User: A tyrosine on this target, the DUF7674 domain-containing protein from Pseudooceanicola atlanticus, meets a minibinder through both its side chain and its backbone. How does the interface form around it?

Target: MLTRKTMIAPLLDTHPALDAPWQAFRDEWEHLPPEEYPLYLFMEDLVGECSALLHRGDEAAVQAIFDVLETWLTQGDKYVTDCAIVGFIEDMQNTNLHGSGTRPDQFRRFLGPQGRIFWRKVDRFWSHGEIITDDRR

Starting binder: DEEIEEITDEIMDLLKEELGLDEEEDRDLYELFRREIREELKEDGEVDYDEAANSFKAIFDFVKQ

Predicted complex (target, then binder):
Amino acid sequence: MLTRKTMIAPLLDTHPALDAPWQAFRDEWEHLPPEEYPLYLFMEDLVGECSALLHRGDEAAVQAIFDVLETWLTQGDKYVTDCAIVGFIEDMQNTNLHGSGTRPDQFRRFLGPQGRIFWRKVDRFWSHGEIITDDRR
Amino acid sequence: DEEIEEITDEIMDLLKEELGLDEEEDRDLYELFRREIREELKEDGEVDYDEAANSFKAIFDFVKQ
């Protein structure tokens, strides 16, 4: 079971480009204990790095990151799964956060089974007002 | 800028009271919602408060269930 304390380590293992953004995030929130870092906010940085990676053509790195997303959704506790859904998936659908000019739809092909379910739910929430649910709980 | 930050803070004061949002206990959501309000002000010059409150309420309820 992944927790708030353990969810970032496997993400950092996907690609060294994530090390600098992660350190900057830790510096910003250094006044808090690490277990209290607002990880929903780090997802914005992660979307930006995914945009840069895809722009440079590194689809393998993007896939590795999205495999971690699927792991968060299948093996994470409530905080981790909420962060994946409300933090990362929602931010990935925000065109303003694609700092290298990518579009949200370019990332759909990297989603695993749970990622595809929640991607659709988040999209329908913003486009049709449908309440987001986690039917596994 | 400083004016946008002040308006954002005023809106967040209203939202946190309406939603029952605590800046420390609900830090992830507070900061996420604050970011969304600031971005809307920068982009549109104004915020549709009722629309934002309704959307944020739904997200808050999802996280707190």

Expert: All structures here are modelled, so every binding effect is a prediction rather than a measurement. That tyrosine is the target's Y40, against which the binder's second helix places D28 and L29. Further along, binder R35 faces the target's acidic E44 and D91. The third helix lays I59 and F62 on a largely hydrophobic patch including target I85, V86 and F125. This design is our first reference.

User: Would the D13E and E39I variant bind less well than the reference?

Expert: No, it is predicted to bind better. Position 13, in the first helix, makes no lasting target contact either way. Binder E39 sits near the like-charged target E44, whereas neutral I39 just brushes target N96. Relieving that repulsion may help, though neither replacement is tested alone. Both enter the reference.

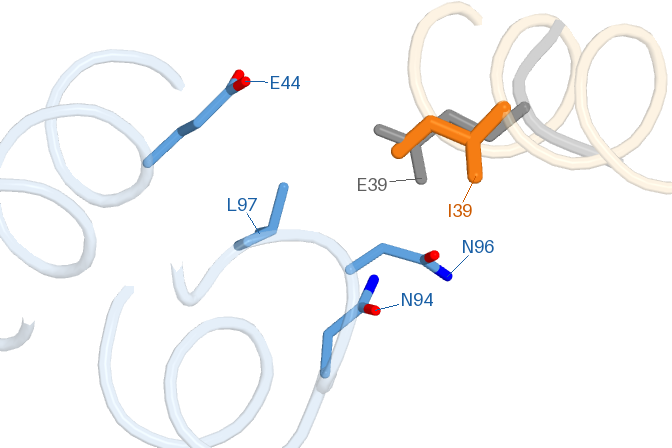
E39I is shown with target E44, N94, N96 and L97, with the old side chain gray, the new one orange and target residues blue. In every panel, a dashed line is a polar contact in that particular model; the text counts only contacts that most of the models share.

User: Assume I7E and E43V are introduced. Is binding predicted to drop?

Expert: No, it is predicted to rise. First-helix position 7 stays clear of the target, while second-helix position 43 trades a hydrogen bond to target N96 for a faint touch. These contacts do not explain the gain, although removing a negative charge near an acidic surface might contribute. Both replacements carry forward.

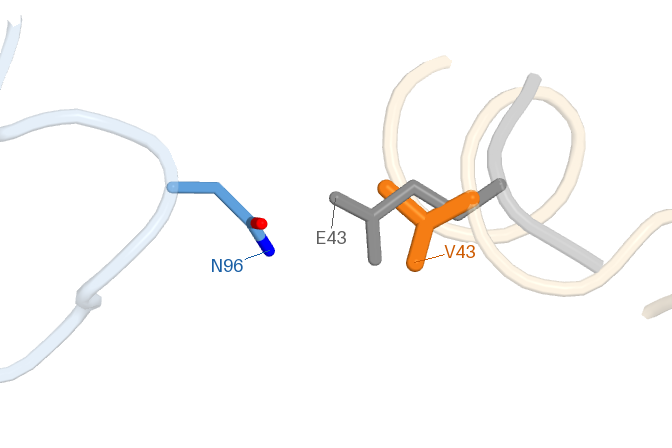
E43V is shown with target N96.

User: Report the expected binding outcome of R35S with I59Y.

Expert: Likely severely impaired relative to the reference. The variant has no reliable pose, so its contacts are unknown. Serine is too short to reproduce R35's salt bridges to target E44 and D91, and tyrosine may be too bulky where I59 fits against target V86, F125 and W126. Either could be responsible.

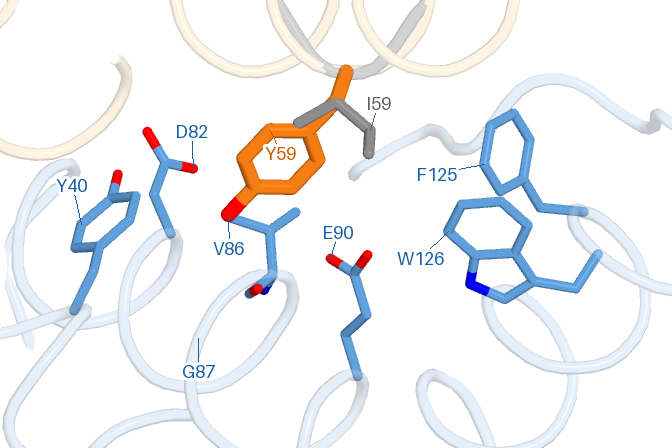
I59Y, laid onto the earlier design's pose, is shown with target Y40, D82, V86, E90, F125 and W126.

User: Suppose E31H and F62H are present. Would this become a poorer binder?

Expert: Yes, a much poorer one in the model. Second-helix H31 keeps the glutamate's contact with target W29 and adds L41. F62 rests on target I85, V86, I132, T133 and D134, but histidine retains only I132 of these, forming hydrogen bonds with K78, D82 and I132. Plausibly those bonds cannot replace hydrophobic packing, though H31 may share the blame.

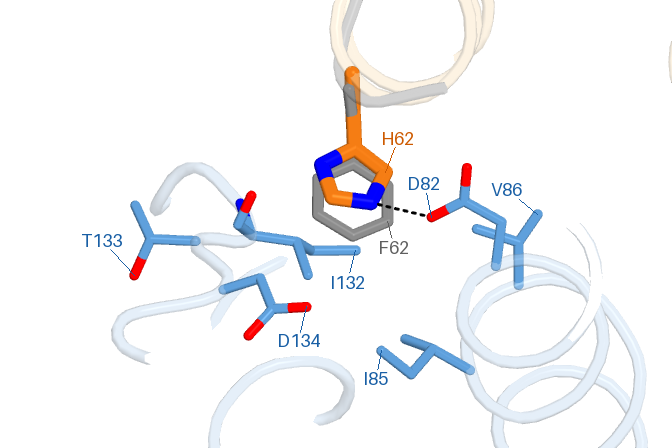
F62H is shown with target D82, I85, V86, I132, T133 and D134.

User: Is the S55L and V63K variant predicted to bind more strongly?

Expert: No, it is expected to bind far more weakly, and no dependable pose emerges. In the reference's third helix, little S55 lies against target W126, and V63 makes a backbone hydrogen bond to target K78. Leucine might crowd the tryptophan, or the added lysine might repel K78.

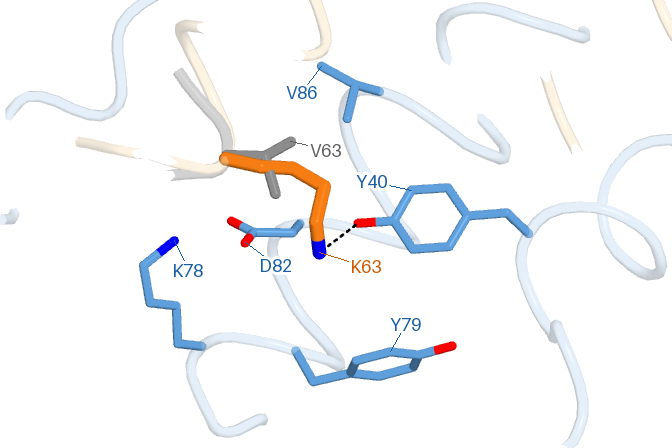
V63K is shown with target Y40, K78, Y79, D82 and V86.

User: What is the expected binding outcome of D28E with S55D?

Expert: Probably greatly diminished binding. Like D28, the longer E28 hydrogen-bonds to target Y79 and the backbone of L39 and Y40, but it loses the salt bridge to target R4. Nearby, binder R27, L29 and E31 lose their links to target E36, Y40 and W29, respectively. D55 presses a charge against target F125 and W126, so both a disturbed anchor and a poorly solvated carboxylate are possible causes.

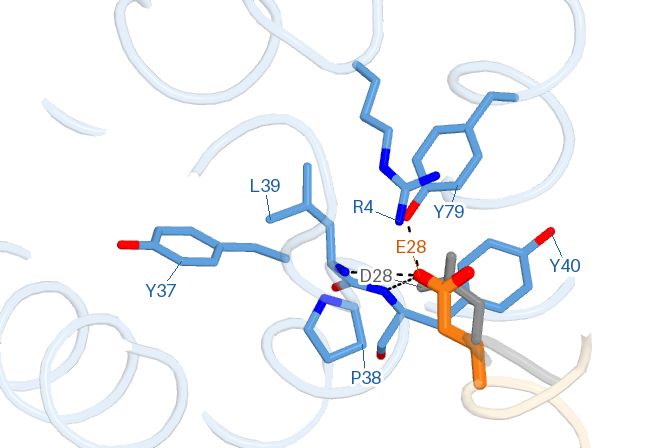
D28E is shown with target R4, Y37, P38, L39, Y40 and Y79.

User: Would the R35F and I59R variant bind less well than the reference?

Expert: Yes, far less well, by prediction. F35 packs against target L41, E44 and L97 but cannot form either salt bridge. R59 gains one with target E90 while leaving F125 and W126. This exchange of charged and hydrophobic roles seems to suit the surface poorly, despite some added packing elsewhere.

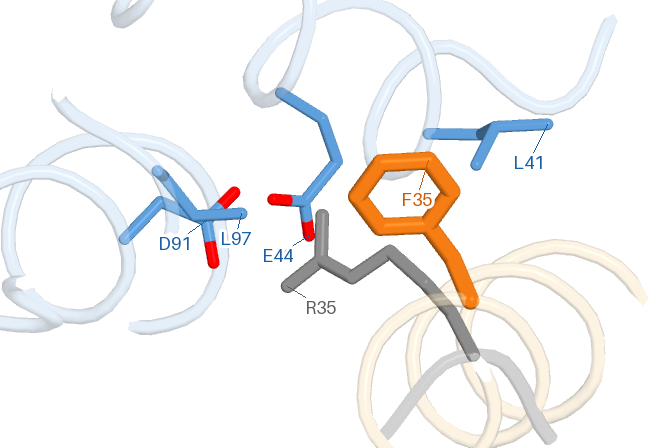
R35F is shown with target L41, E44, D91 and L97.

User: Assume R27F and R35K are introduced. Is binding predicted to drop?

Expert: Yes, it is predicted to drop sharply. Second-helix F27 keeps target L32 and P38 and adds W29, but forfeits the salt bridge to target E36. K35 still pairs with target E44 but misses D91, suggesting that arginine's broader charged group matters. Binder D28 also loses its hydrogen bond to Y40, and I59 slips off both aromatic partners.

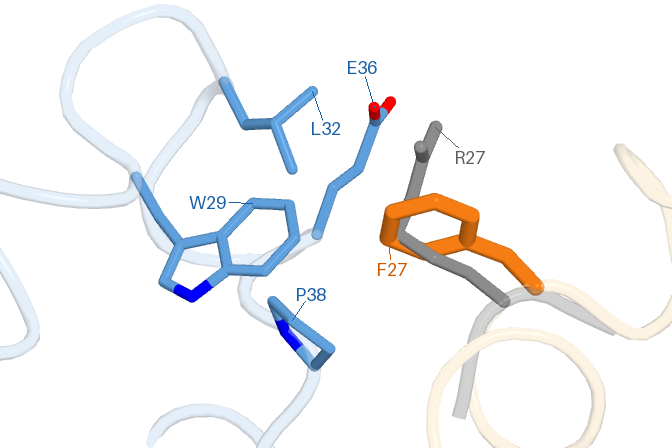
R27F is shown with target W29, L32, E36 and P38.

User: Report the expected binding outcome of R35Y with Q65Y.

Expert: Likely heavily impaired relative to the reference. Y35 lies against target L41, E44 and L97 without salt bridges, binder E36 now sits near target E44 and E90, and I59 again leaves F125 and W126. Terminal position 65 merely shifts a glancing contact from target K78 to R137, so losing the arginine is the likelier cause.

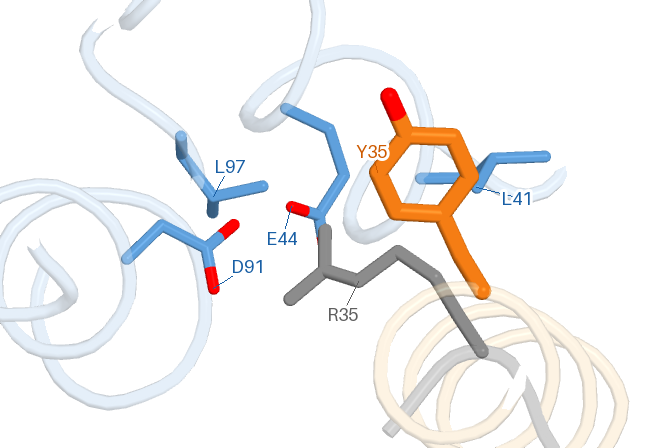
R35Y is shown with target L41, E44, D91 and L97.

User: Suppose E36D and S55A are present. Would this become a poorer binder?

Expert: No, a better one is predicted. Binder position 36 still faces a like charge, now target E90 instead of D91. A55 meets target W126 as serine does, and may benefit from being nonpolar and a better helix former, though the contacts do not settle which replacement helps. This design becomes the reference.

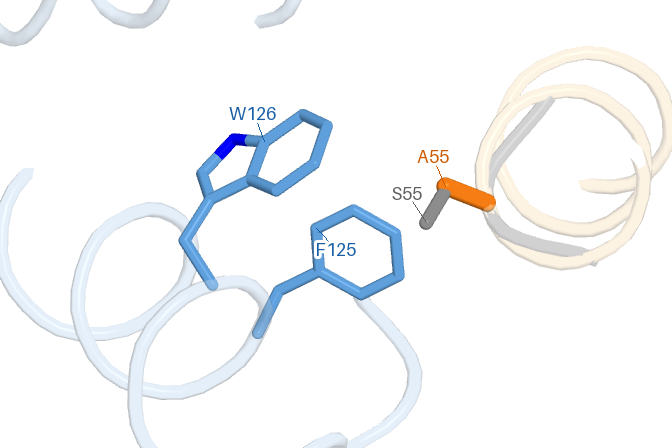
S55A is shown with target F125 and W126.

User: Is the D28I and A55V variant predicted to bind more strongly?

Expert: No, it appears to bind much more weakly, with no trustworthy pose in the model. Isoleucine cannot supply D28's side-chain hydrogen bonds or its salt bridge to target R4. Branched valine may also fit poorly against target W126, and the two effects cannot be separated.

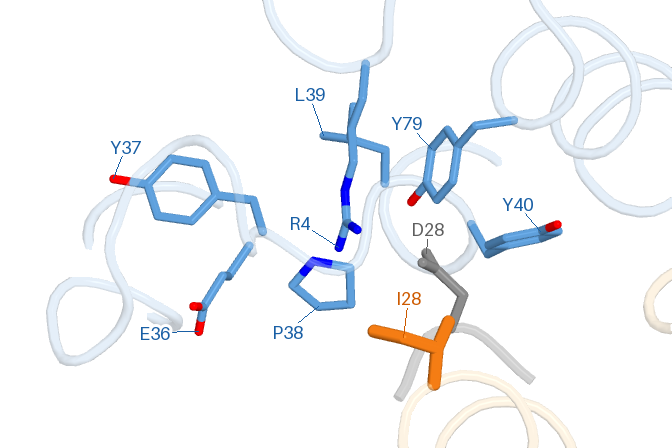
D28I is shown with target R4, E36, Y37, P38, L39, Y40 and Y79.

User: What is the expected binding outcome of I39A with F62M?

Expert: Probably diminished binding. In the current reference, I39 packs against target N96 and L97, which alanine cannot reach. M62 keeps target I85, V86 and I132 and gains a backbone hydrogen bond to K78, but gives up T133 and D134. Thinner packing at either position could account for the decline.

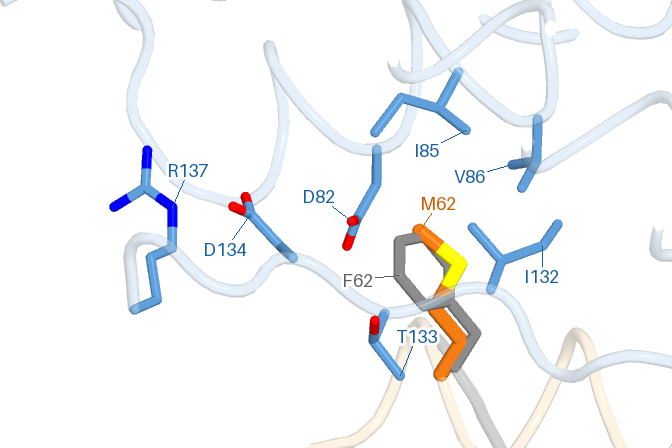
F62M is shown with target D82, I85, V86, I132, T133, D134 and R137.

User: Would the K16A and A58K variant bind less well than the reference?

Expert: No, about as well, according to the prediction. First-helix position 16 stays off the target. Third-helix K58 keeps alanine's contact with target F125, adds I131 and hydrogen-bonds to the G129 backbone, while binder A55 loses W126. Gains and losses may cancel, and the reference stays unchanged.

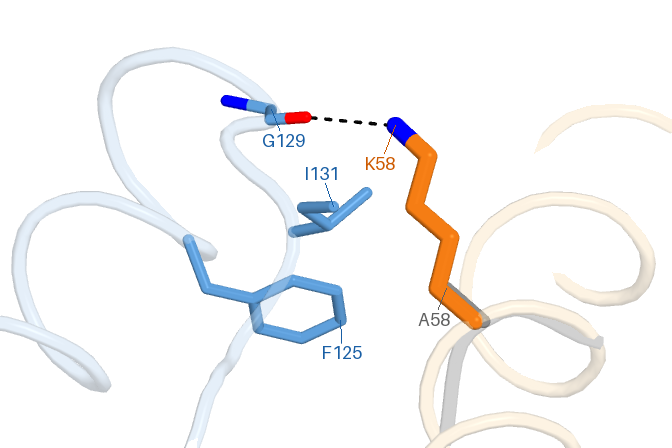
A58K is shown with target F125, G129 and I131.

User: Assume E40V and Q65G are introduced. Is binding predicted to drop?

Expert: No, it is predicted to stay level. Binder position 40, in the second helix, has no persistent target contact with either residue, and G65 surrenders only a marginal touch on target K78. Neither is retained.

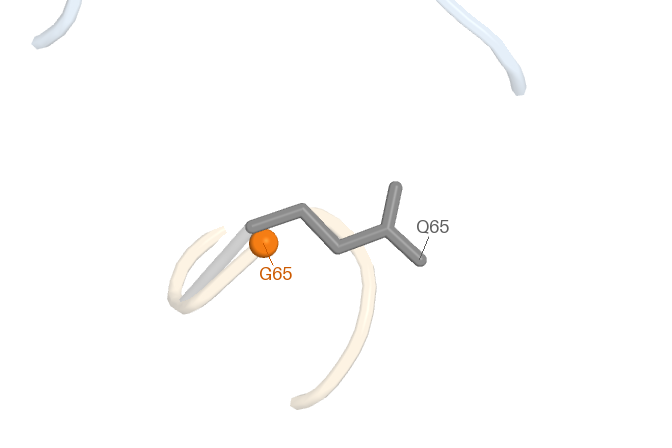
Q65G is shown with no target residue close enough to draw.

User: Report the expected binding outcome of D44E with F56Y.

Expert: Likely comparable to the reference, which is kept. These conservative replacements lie in the binder's second and third helices, and neither position steadily engages the target before or after.

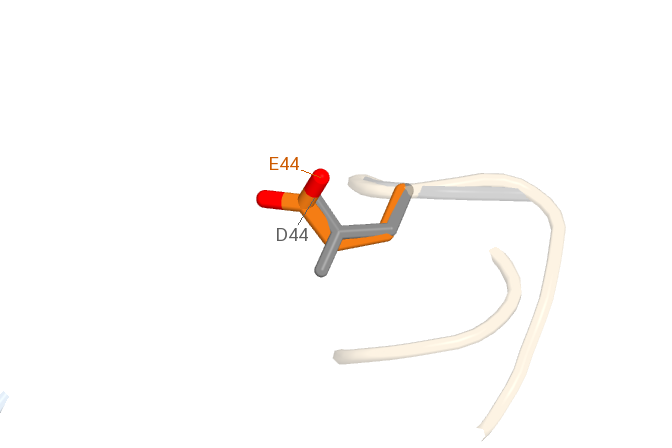
D44E is shown with no target residue within drawing range.

User: Suppose K16Q and K42R are present. Would this become a poorer binder?

Expert: No, it is expected to be about as good as before. Position 16 and second-helix position 42 both remain out of lasting contact. Binder V63 picks up target D82 without evident benefit, and the reference stands.

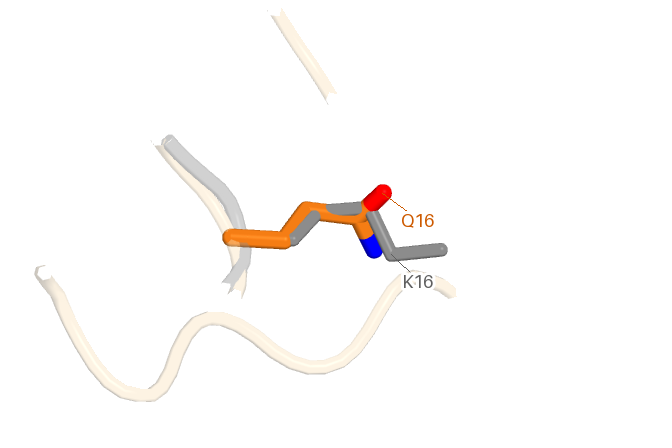
K16Q is shown without any nearby target residue.

User: Which design is best overall?

Expert: The one carrying I7E, D13E, E36D, E39I, E43V and S55A. It has a confidently modelled interface and is predicted to bind far better than the start.

Final binder: DEEIEEETDEIMELLKEELGLDEEEDRDLYELFRRDIRIELKVDGEVDYDEAANAFKAIFDFVKQ

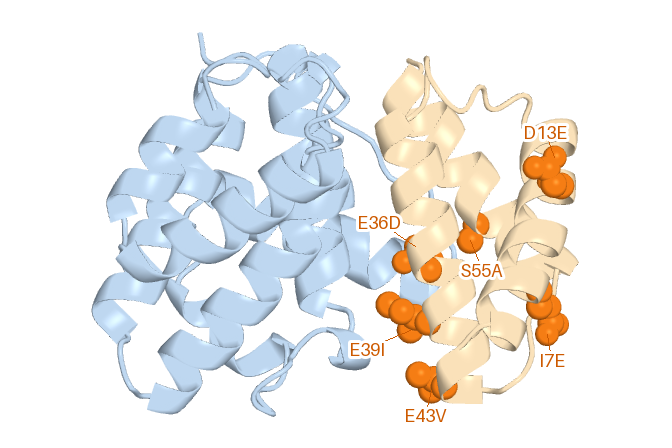
The final complex shows the target in pale blue and the binder in pale orange, with side chains that differ from the start as orange spheres.

User: What does this target want from a binder?

Expert: Because replacements come in pairs, individual roles remain inferences. On the binder's second helix, the predictions favor aspartate at 28, linking target R4, Y79 and the L39 and Y40 backbone, and arginine at 35, bridging target E44 and D91. R27, L29 and E31 provide surrounding contacts, and hydrophobic isoleucine at 39 covers target N96 and L97.

On the third helix, they favor small, nonpolar alanine at 55 against target W126, isoleucine at 59 against V86 and F125, and phenylalanine at 62 across I85, V86 and I132. Binder position 58 and the noncontacting positions 16, 40, 42, 44 and 56 appear more forgiving.

The predictions argue against replacing D28 or R35, even with the same charge, placing glutamate at 39, adding bulk or charge at 55, and trading the hydrophobic packing at 59 and 62 for polar contacts.